The binder in this story covers a largely helical surface on a YokE-like PH domain-containing protein from Actinomycetes. One target helix presents a strip of valines, methionine, leucine and alanines, with charged and polar residues around its edges. The binder is a 65-residue helical miniprotein.

Target sequence: MTSSRREKLRAAAELQREMRERHGEDVEAVMAQALAATSTTRAERTYREAMARNTGQRFAVNDLILPEKVLHPEETVLDVAVGGLSSDTFPLLLVTDRRVVLTIDQPWRRWRVLREAPSADVLGAEVESRLLGGRLRVRLRQGKDIVLKLAAQERPEEVAALIRRLASGGGAPR

Starting binder: MTLREKKKEVVSKFIDVFEKEKDYYFSPEKFDQLVDVIVDNDELFEKVKKLMKKKYPDYKLPVDQ

Predicted complex (target, then binder):
């Protein structure tokens, strides 16, 4: 096979892959828009507001299914912190009117709770600067700290301050 | 069948395919909400119809019969 023929075969394969990827992206976009429009619980609404403050208004379907799996319908999400662990995973720390929850989305399991602590057990929180990225540390009355390795996030100190306020008795409205 | 029922059939098939491809299955309540949201939004429904025709060119859509 000549070099020109090999190049044409590679170009055709690349185009075919791009067309399949575009179709998948179009399906994903329709489903994400539809799923966003079905948000009817306090948990769904407040979670999406918190996510929008930290990730913008564009949500993948995987992001939008978290409340159904992790949250009580009446739970109020006060804020979220976006983590980074590996390219295939998406860790999130959720601060709610009831608890602090560290959860993770994985290719083999949509949204798994890694750690959780009722608000009453939270002592405080801080953002730690690191050479390779920051960490959000939540201190607990008992047991190991909850630690989130931060992704590029605009507001990590605001989340830590909220957690400290909750720990000092400034809890979420009920 | 009413036009709305024909639209629901197309949209339900679309979501069924999506669930299988994602290996994630919505609760019955969420599934029904998704169907209603898409059927009641003309722009979304037309996108679903176009995507279904593209992926399944031999499928005769109930709304076109």
């Amino acid at each position: 096979m000549t070099s020109s023929r090999r190049e044409k075969l590679r170009a055709a394969a690349e185009l075919q892959r791009e067309m399949r990827e575009r179709h998948g992206e179009d399906v994903e976009a329709v489903m994400a828009q539809a799923l966003a429009a079905t948000s009817t619980t306090r948990a769904e609404r407040t979670y999406r507001e918190a996510m929008a403050r930290n990730t913008g208004q564009r949500f993948a379907v995987n992001d939008l299914i978290l409340p159904e799996k992790v949250l009580h319908p009446e739970e109020t999400v006060l804020d979220v912190a976006v983590g980074g662990l590996s390219s295939d995973t998406f860790p999130l720390l959720l601060v709610t009117d009831r608890r602090v929850v560290l959860t993770i989305d994985q290719p083999w399991r949509r949204w798994r709770v890694l750690r959780e602590a009722p608000s009453a057990d939270v002592l405080g929180a801080e953002v730690e600067s690191r050479l390779l990225g920051g960490r959000l540390r939540v201190r607990l009355r008992q047991g190991k700290d909850i630690v989130l390795k931060l992704a590029a996030q605009e507001r990590p100190e605001e989340v830590a301050a909220l957690i400290r306020r909750l720990a000092s008795g400034g809890g979420a409205p009920r | 069948m009413t036009l709305r029922e024909k639209k629901k059939e197309v949209v339900s098939k679309f979501i069924d395919v999506f669930e299988k491809e994602k290996d994630y299955y919505f609760s019955p309540e969420k599934f029904d909400q998704l169907v209603d949201v898409i059927v009641d939004n003309d722009e979304l429904f037309e996108k679903v119809k176009k995507l279904m025709k593209k992926k399944y060119p031999d499928y005769k859509l109930p709304v076109d019969q």

All structures and binding outcomes here come from computation, and none has been measured.

At the start, binder residues F14, F18, F26, L34 and V37 cover the target's nonpolar strip, which runs from V27 to A37. Binder K22 and K30 form salt bridges with target E28 and E44, and a binder loop reaches target E68. Each trial alters the best design so far and is compared with it.

If the L34W variant were made, would it lose its grip on the target? Yes, its predicted grip loosens greatly. L34, in the binder's second helix, nestles among target M31, A34, L35 and T38. With tryptophan there, the binder has no reliable modelled position, probably because the double ring is too large for that space.

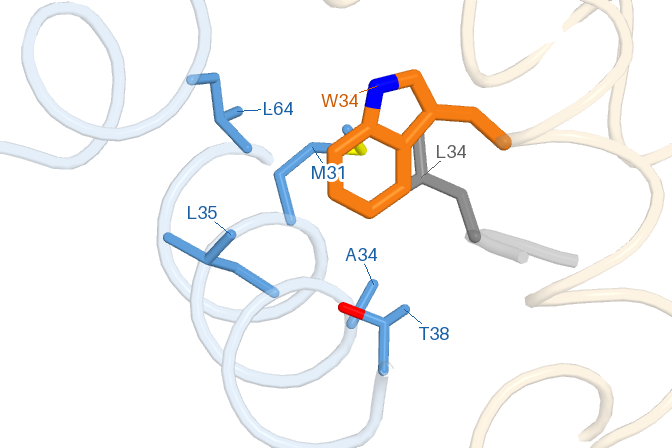
L34W beside target M31, A34, L35 and T38, with the old side chain gray, the new one orange and target residues blue. These views use one predicted model apiece and draw its polar contacts as dashes; the text follows the consensus of the predictions, so the two can differ.

Is K22P an improvement or a regression? A regression in predicted binding. K22, in the binder's first helix, pairs with target E28, while proline makes no lasting contact. The binder shifts, and its F14 leaves target V27, V30 and M31. Both the missing charge and proline's constraint on the backbone could contribute.

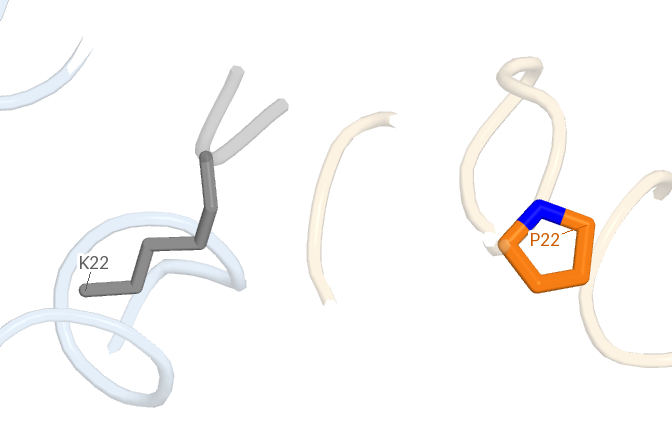
K22P, with the old binder laid onto the new pose and no target residue close enough to draw.

Does V37T sacrifice binding strength? Yes, computed strength falls. Valine in the binder's second helix touches target A34, A37 and T38, and threonine keeps only the latter two. Binder K30 also loses its hydrogen bond to target T38. The side chains are similar in shape, so a hydroxyl seems a poor substitute for a methyl group here.

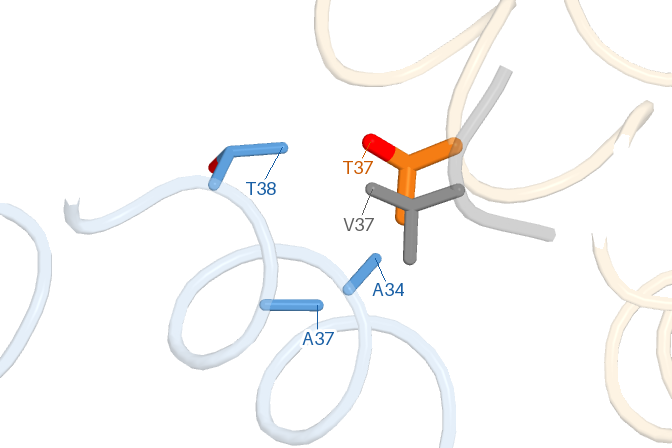
V37T with target A34, A37 and T38.

Would S27D/K55R compromise the binder's hold? Yes, the modelled hold weakens. In the binder's loop, S27 hydrogen-bonds to target E68, whereas aspartate puts a negative charge beside that glutamate. In the third helix, arginine only grazes target H23, which lysine lay against. Repulsion is a plausible cause, but the two substitutions cannot be judged separately.

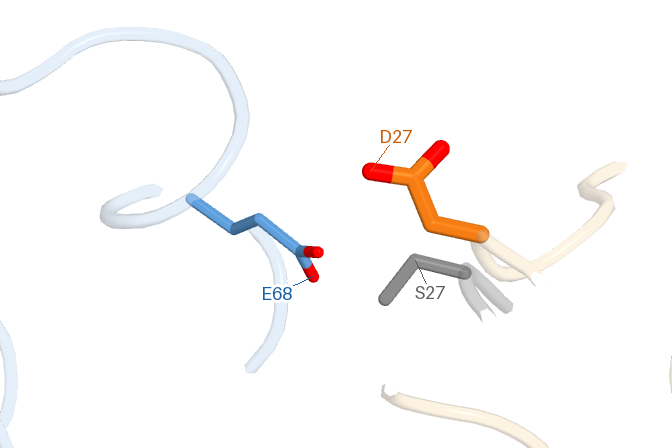
S27D next to target E68.

Would the F14N/L34E variant lose its grip? Yes, the predicted loss is large. Binder F14, in the first helix, covers target V27, V30 and M31, and binder L34 covers the next stretch of the strip. With polar side chains at both positions, no dependable complex emerges. Burying an amide and a charge against nonpolar groups is probably costly, though either might be the main problem.

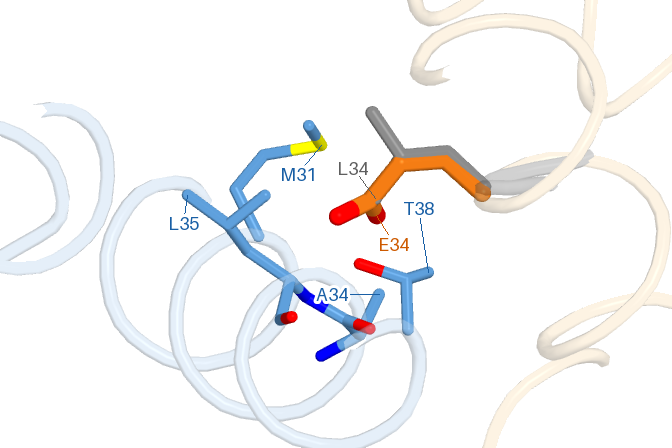
L34E laid onto the earlier design's pose, with target M31, A34, L35 and T38.

In terms of binding, is Y24M a step forward or back? A predicted step forward. Tyrosine in the binder's loop touches target I65 and hydrogen-bonds to E68. Methionine gives up that bond but lies along target I65, E68 and K69, and binder D23 gains a backbone hydrogen bond to target K69. A flexible side chain may fit better against the carbon stems of these charged residues. Y24M is carried forward.

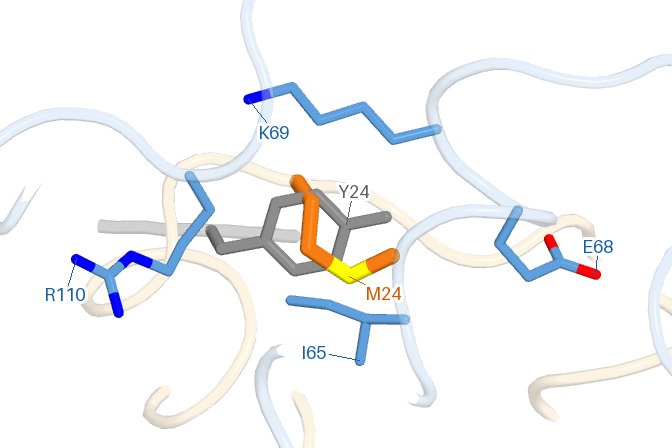
Y24M among target I65, E68, K69 and R110.

Does K47I cost binding strength? Yes, the computed binding is weaker. In the binder's third helix, lysine and isoleucine both touch target V30, so the extra hydrophobicity finds no new partner. Elsewhere, binder F18 trades target I65 for V27, among other rearrangements. The contacts offer no clear reason for the decline.

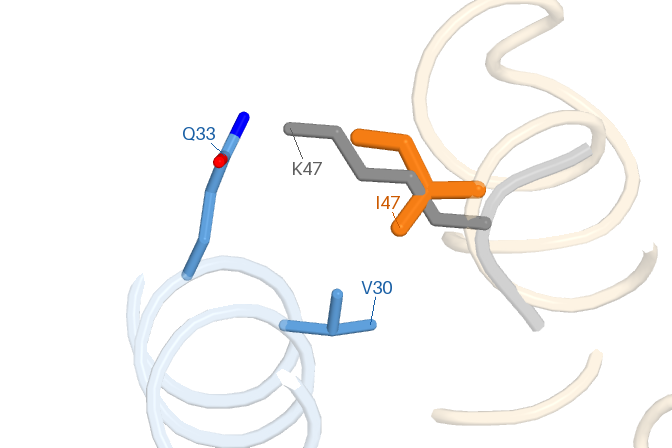
K47I near target V30 and Q33.

Is F18Y likely to compromise the hold on the target? Yes, the hold is expected to loosen. F18, in the binder's first helix, touches target M31, V61 and I65. Tyrosine keeps M31 and I65, trades V61 for V27 and E28, and hydrogen-bonds to E28. Meanwhile, binder L34 loses target M31. The new bond may not repay the cost of fitting a hydroxyl into a mostly nonpolar site.

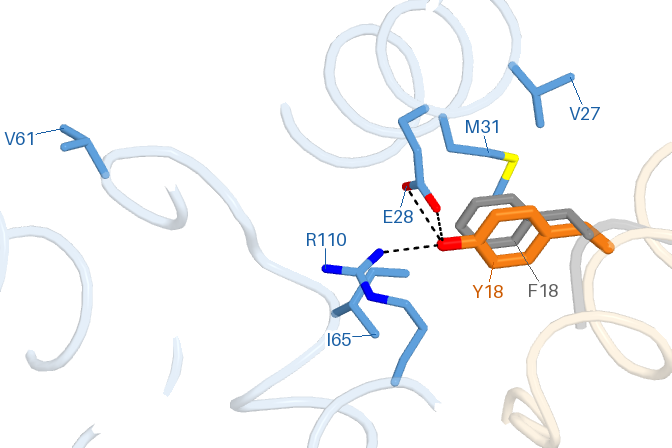
F18Y with target V27, E28, M31, V61 and I65.

If the Y25D/S27Y variant were made, would its grip loosen? No, its predicted grip tightens. Both positions are in the binder's loop, and residue 25 only brushes target E68 before and after. S27 makes a backbone hydrogen bond to target E68, while Y27 reaches target H72 and P73, resting against both and hydrogen-bonding to the histidine. That added surface is a plausible explanation, although neither substitution is tested alone. Both join Y24M in the best design so far.

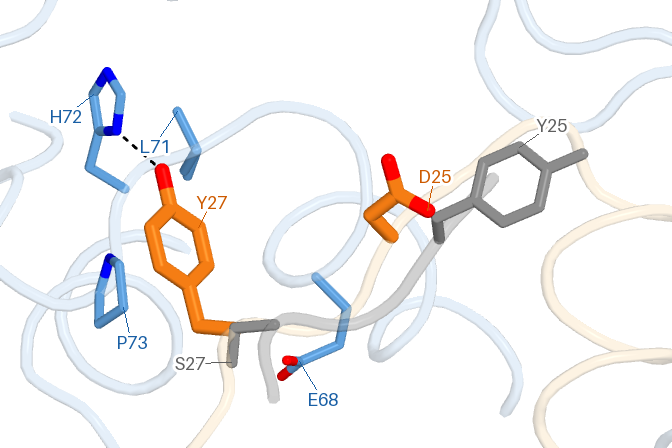
Y25D/S27Y with target E68, L71, H72 and P73.

Is F26L an improvement or a regression? The prediction is a regression. F26, in the binder's loop, spans target M31 and E68, but leucine touches only E68. The smaller side chain apparently cannot reach the nonpolar strip.

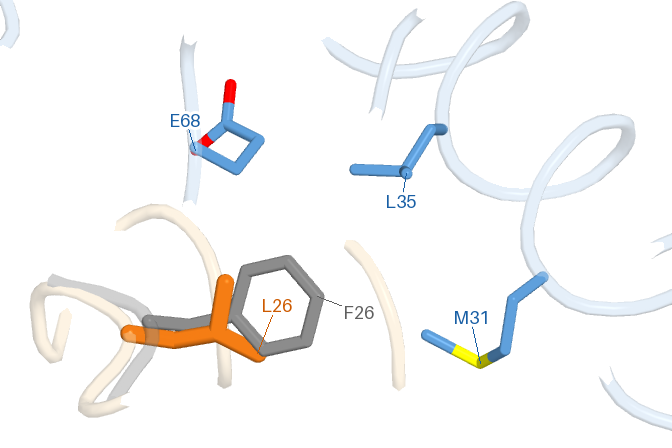
F26L with target M31, L35 and E68.

Does K22S give up binding strength? Yes, modelled strength drops. Serine keeps the binder's backbone hydrogen bond to target K69 but loses lysine's salt bridge and close contact with target E28. Serine and proline both remove that charge pair and both fare worse, which suggests that the pairing matters.

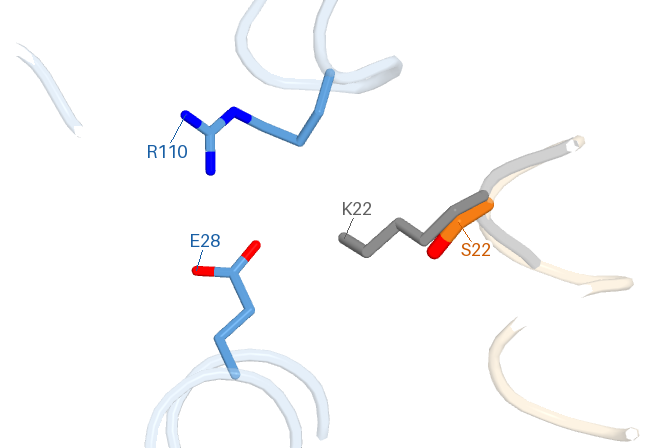
K22S with target E28 and R110.

Would N41P compromise the binder's hold? Yes, and severely, according to the prediction. N41 sits in the loop between the binder's second and third helices and hardly meets target Q33, yet the proline variant cannot be placed reliably on the target. So slight a contact does not explain this. Proline may distort the turn that positions the two helices.

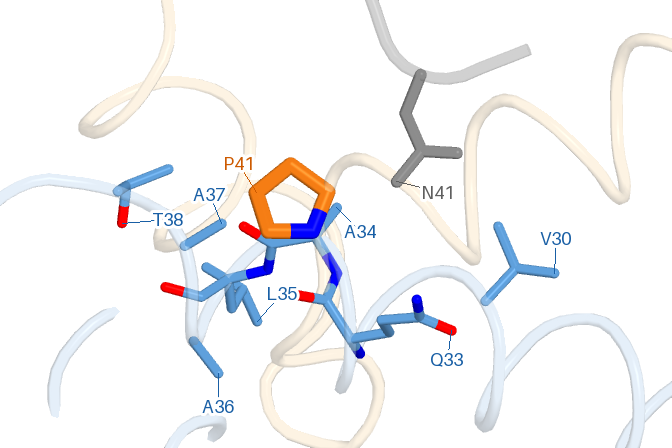
N41P laid onto the earlier design's pose, near target V30, Q33, A34 and A37.

Would the F26W variant lose its grip on the target? Yes, its computed grip slackens. Tryptophan keeps phenylalanine's contacts with target M31 and E68 and adds L35. However, the neighboring binder Y27 no longer rests against target H72 and P73. With leucine also faring worse, phenylalanine looks like the size that reaches M31 without unsettling the loop.

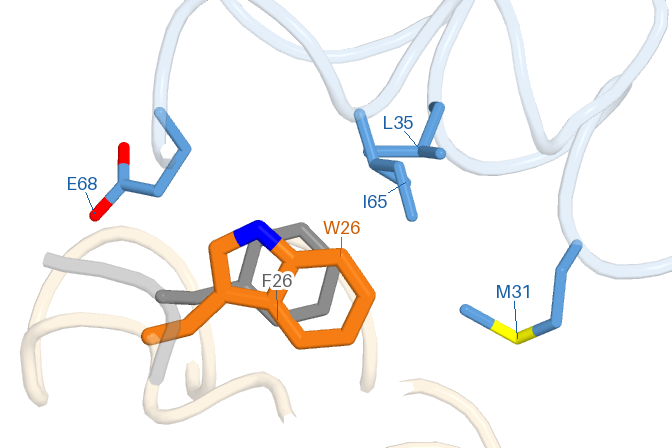
F26W with target M31, L35, I65 and E68.

For binding, is L34I a gain or a loss? A predicted loss. Isoleucine retains target M31 and L35 but misses A34 and T38, which leucine also reaches. The two side chains have the same atoms, but isoleucine branches closer to the backbone. Together with the tryptophan result, this suggests a site that is particular about shape.

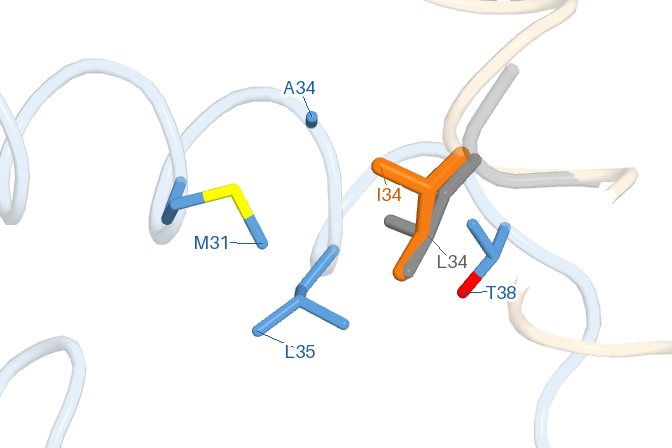
L34I among target M31, A34, L35 and T38.

Does V37I/V48F sacrifice binding strength? Yes, a great deal of predicted strength is lost. Isoleucine touches the same target A34, A37 and T38 as valine, and position 48, in the binder's third helix, only skims target V30 with either side chain. Binder K47 loses target V30, and binder Y27 stops lying against target H72. Extra bulk may disturb how the binder's helices fit together, but the contacts do not single out either substitution.

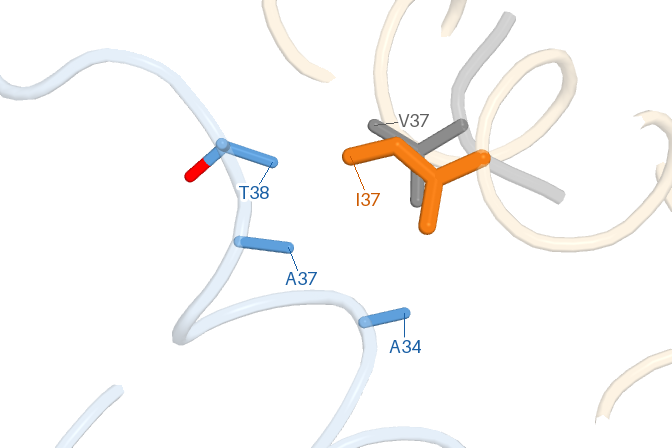
V37I with target A34, A37 and T38.

Would F18Y compromise the hold now that the binder's loop carries Y25D/S27Y? Yes, the modelled hold weakens here too. Binder F18 touches target V27, M31 and I65, whereas tyrosine loses I65 and this time makes no hydrogen bond to E28. The position seems to prefer a plain ring in both settings.

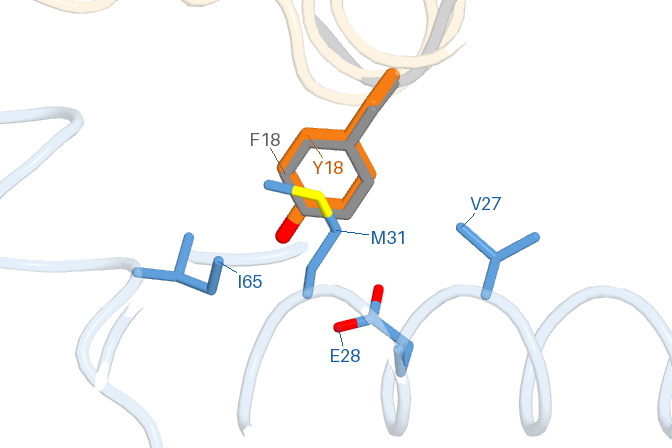
F18Y with target V27, E28, M31 and I65.

If the L44D/K47Q variant were made, would it lose its grip? Yes, its predicted grip becomes much looser. In the binder's third helix, L44 rests against target Q33, while aspartate hydrogen-bonds to Q33 and touches V30. Glutamine keeps lysine's contact with target V30. Farther along, binder L51 and K55 both lose target H23. The pair adds an acid and removes a base near the target's acidic E25 and D26, which may disfavor this helix's placement, though each substitution's share is unknown.

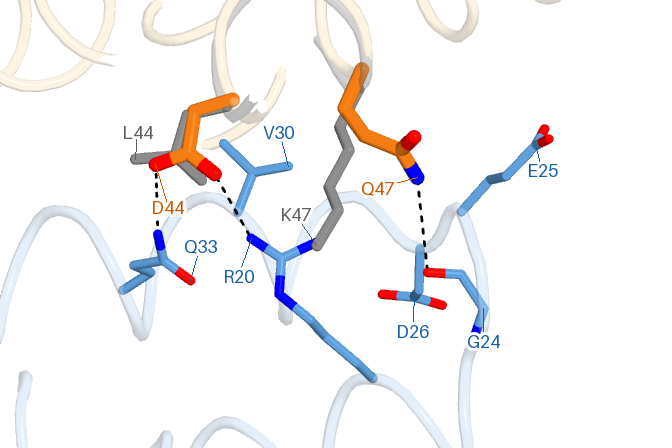
L44D/K47Q with target E25, D26, V30 and Q33.

Is D23W/F26M an improvement or a regression? A large regression in computed binding. D23, in the binder's loop, has only glancing contact with target K69 and R109. Tryptophan instead settles against target M31, L35 and L64, while methionine at 26 touches L64 in place of phenylalanine's M31 and E68. The binder shifts, and its M24 leaves target E68 and K69. The pair appears to remodel the loop's fit at the expense of its existing contacts.

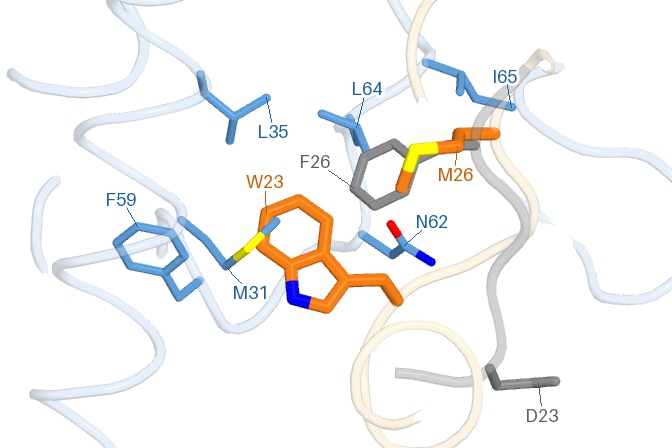
D23W/F26M, with the old binder laid onto the new pose, near target M31, L35, L64 and I65.

The best design overall carries Y24M/Y25D/S27Y. It is predicted to bind better than the starting design, and its interface is modelled with confidence.

Final binder: MTLREKKKEVVSKFIDVFEKEKDMDFYPEKFDQLVDVIVDNDELFEKVKKLMKKKYPDYKLPVDQ

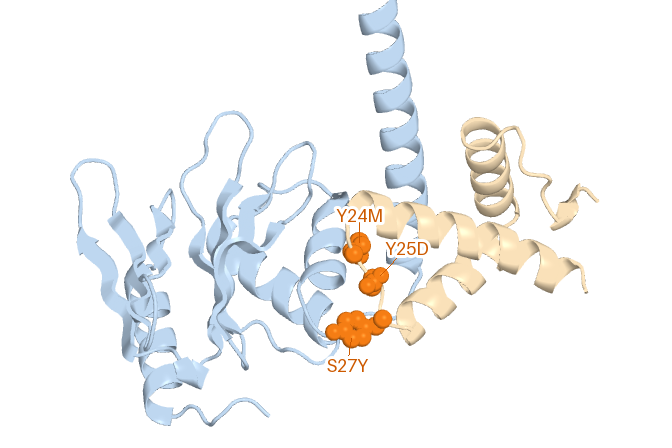
The whole final complex, with the target pale blue, the binder pale orange and the side chains that differ from the start as orange spheres.

For this target, the predictions favor closely fitted nonpolar side chains over the strip from V27 to A37. Binder F14, F18, F26 and L34 gather around target M31, and binder V37 covers the nearby alanines. Phenylalanine is preferred at 18 and 26, leucine at 34 and valine at 37, with even close relatives faring worse.

At the edges, the predictions favor lysine at binder position 22, opposite target E28, and at 47, beside target V30. The best design also keeps binder K30 paired with target E44 and binder L51 and K55 against target H23. The predicted gains come from the binder's loop: flexible methionine at 24 along target E68 and K69, and tyrosine at 27 reaching target H72 and P73, accompanied by aspartate at 25.

The predictions argue against polar groups over the nonpolar strip, extra bulk at binder positions 26 and 34, and proline at 22 or 41. Acids at binder positions 27 and 44, near the target's own acidic residues, also deserve caution, although each is seen only alongside another substitution.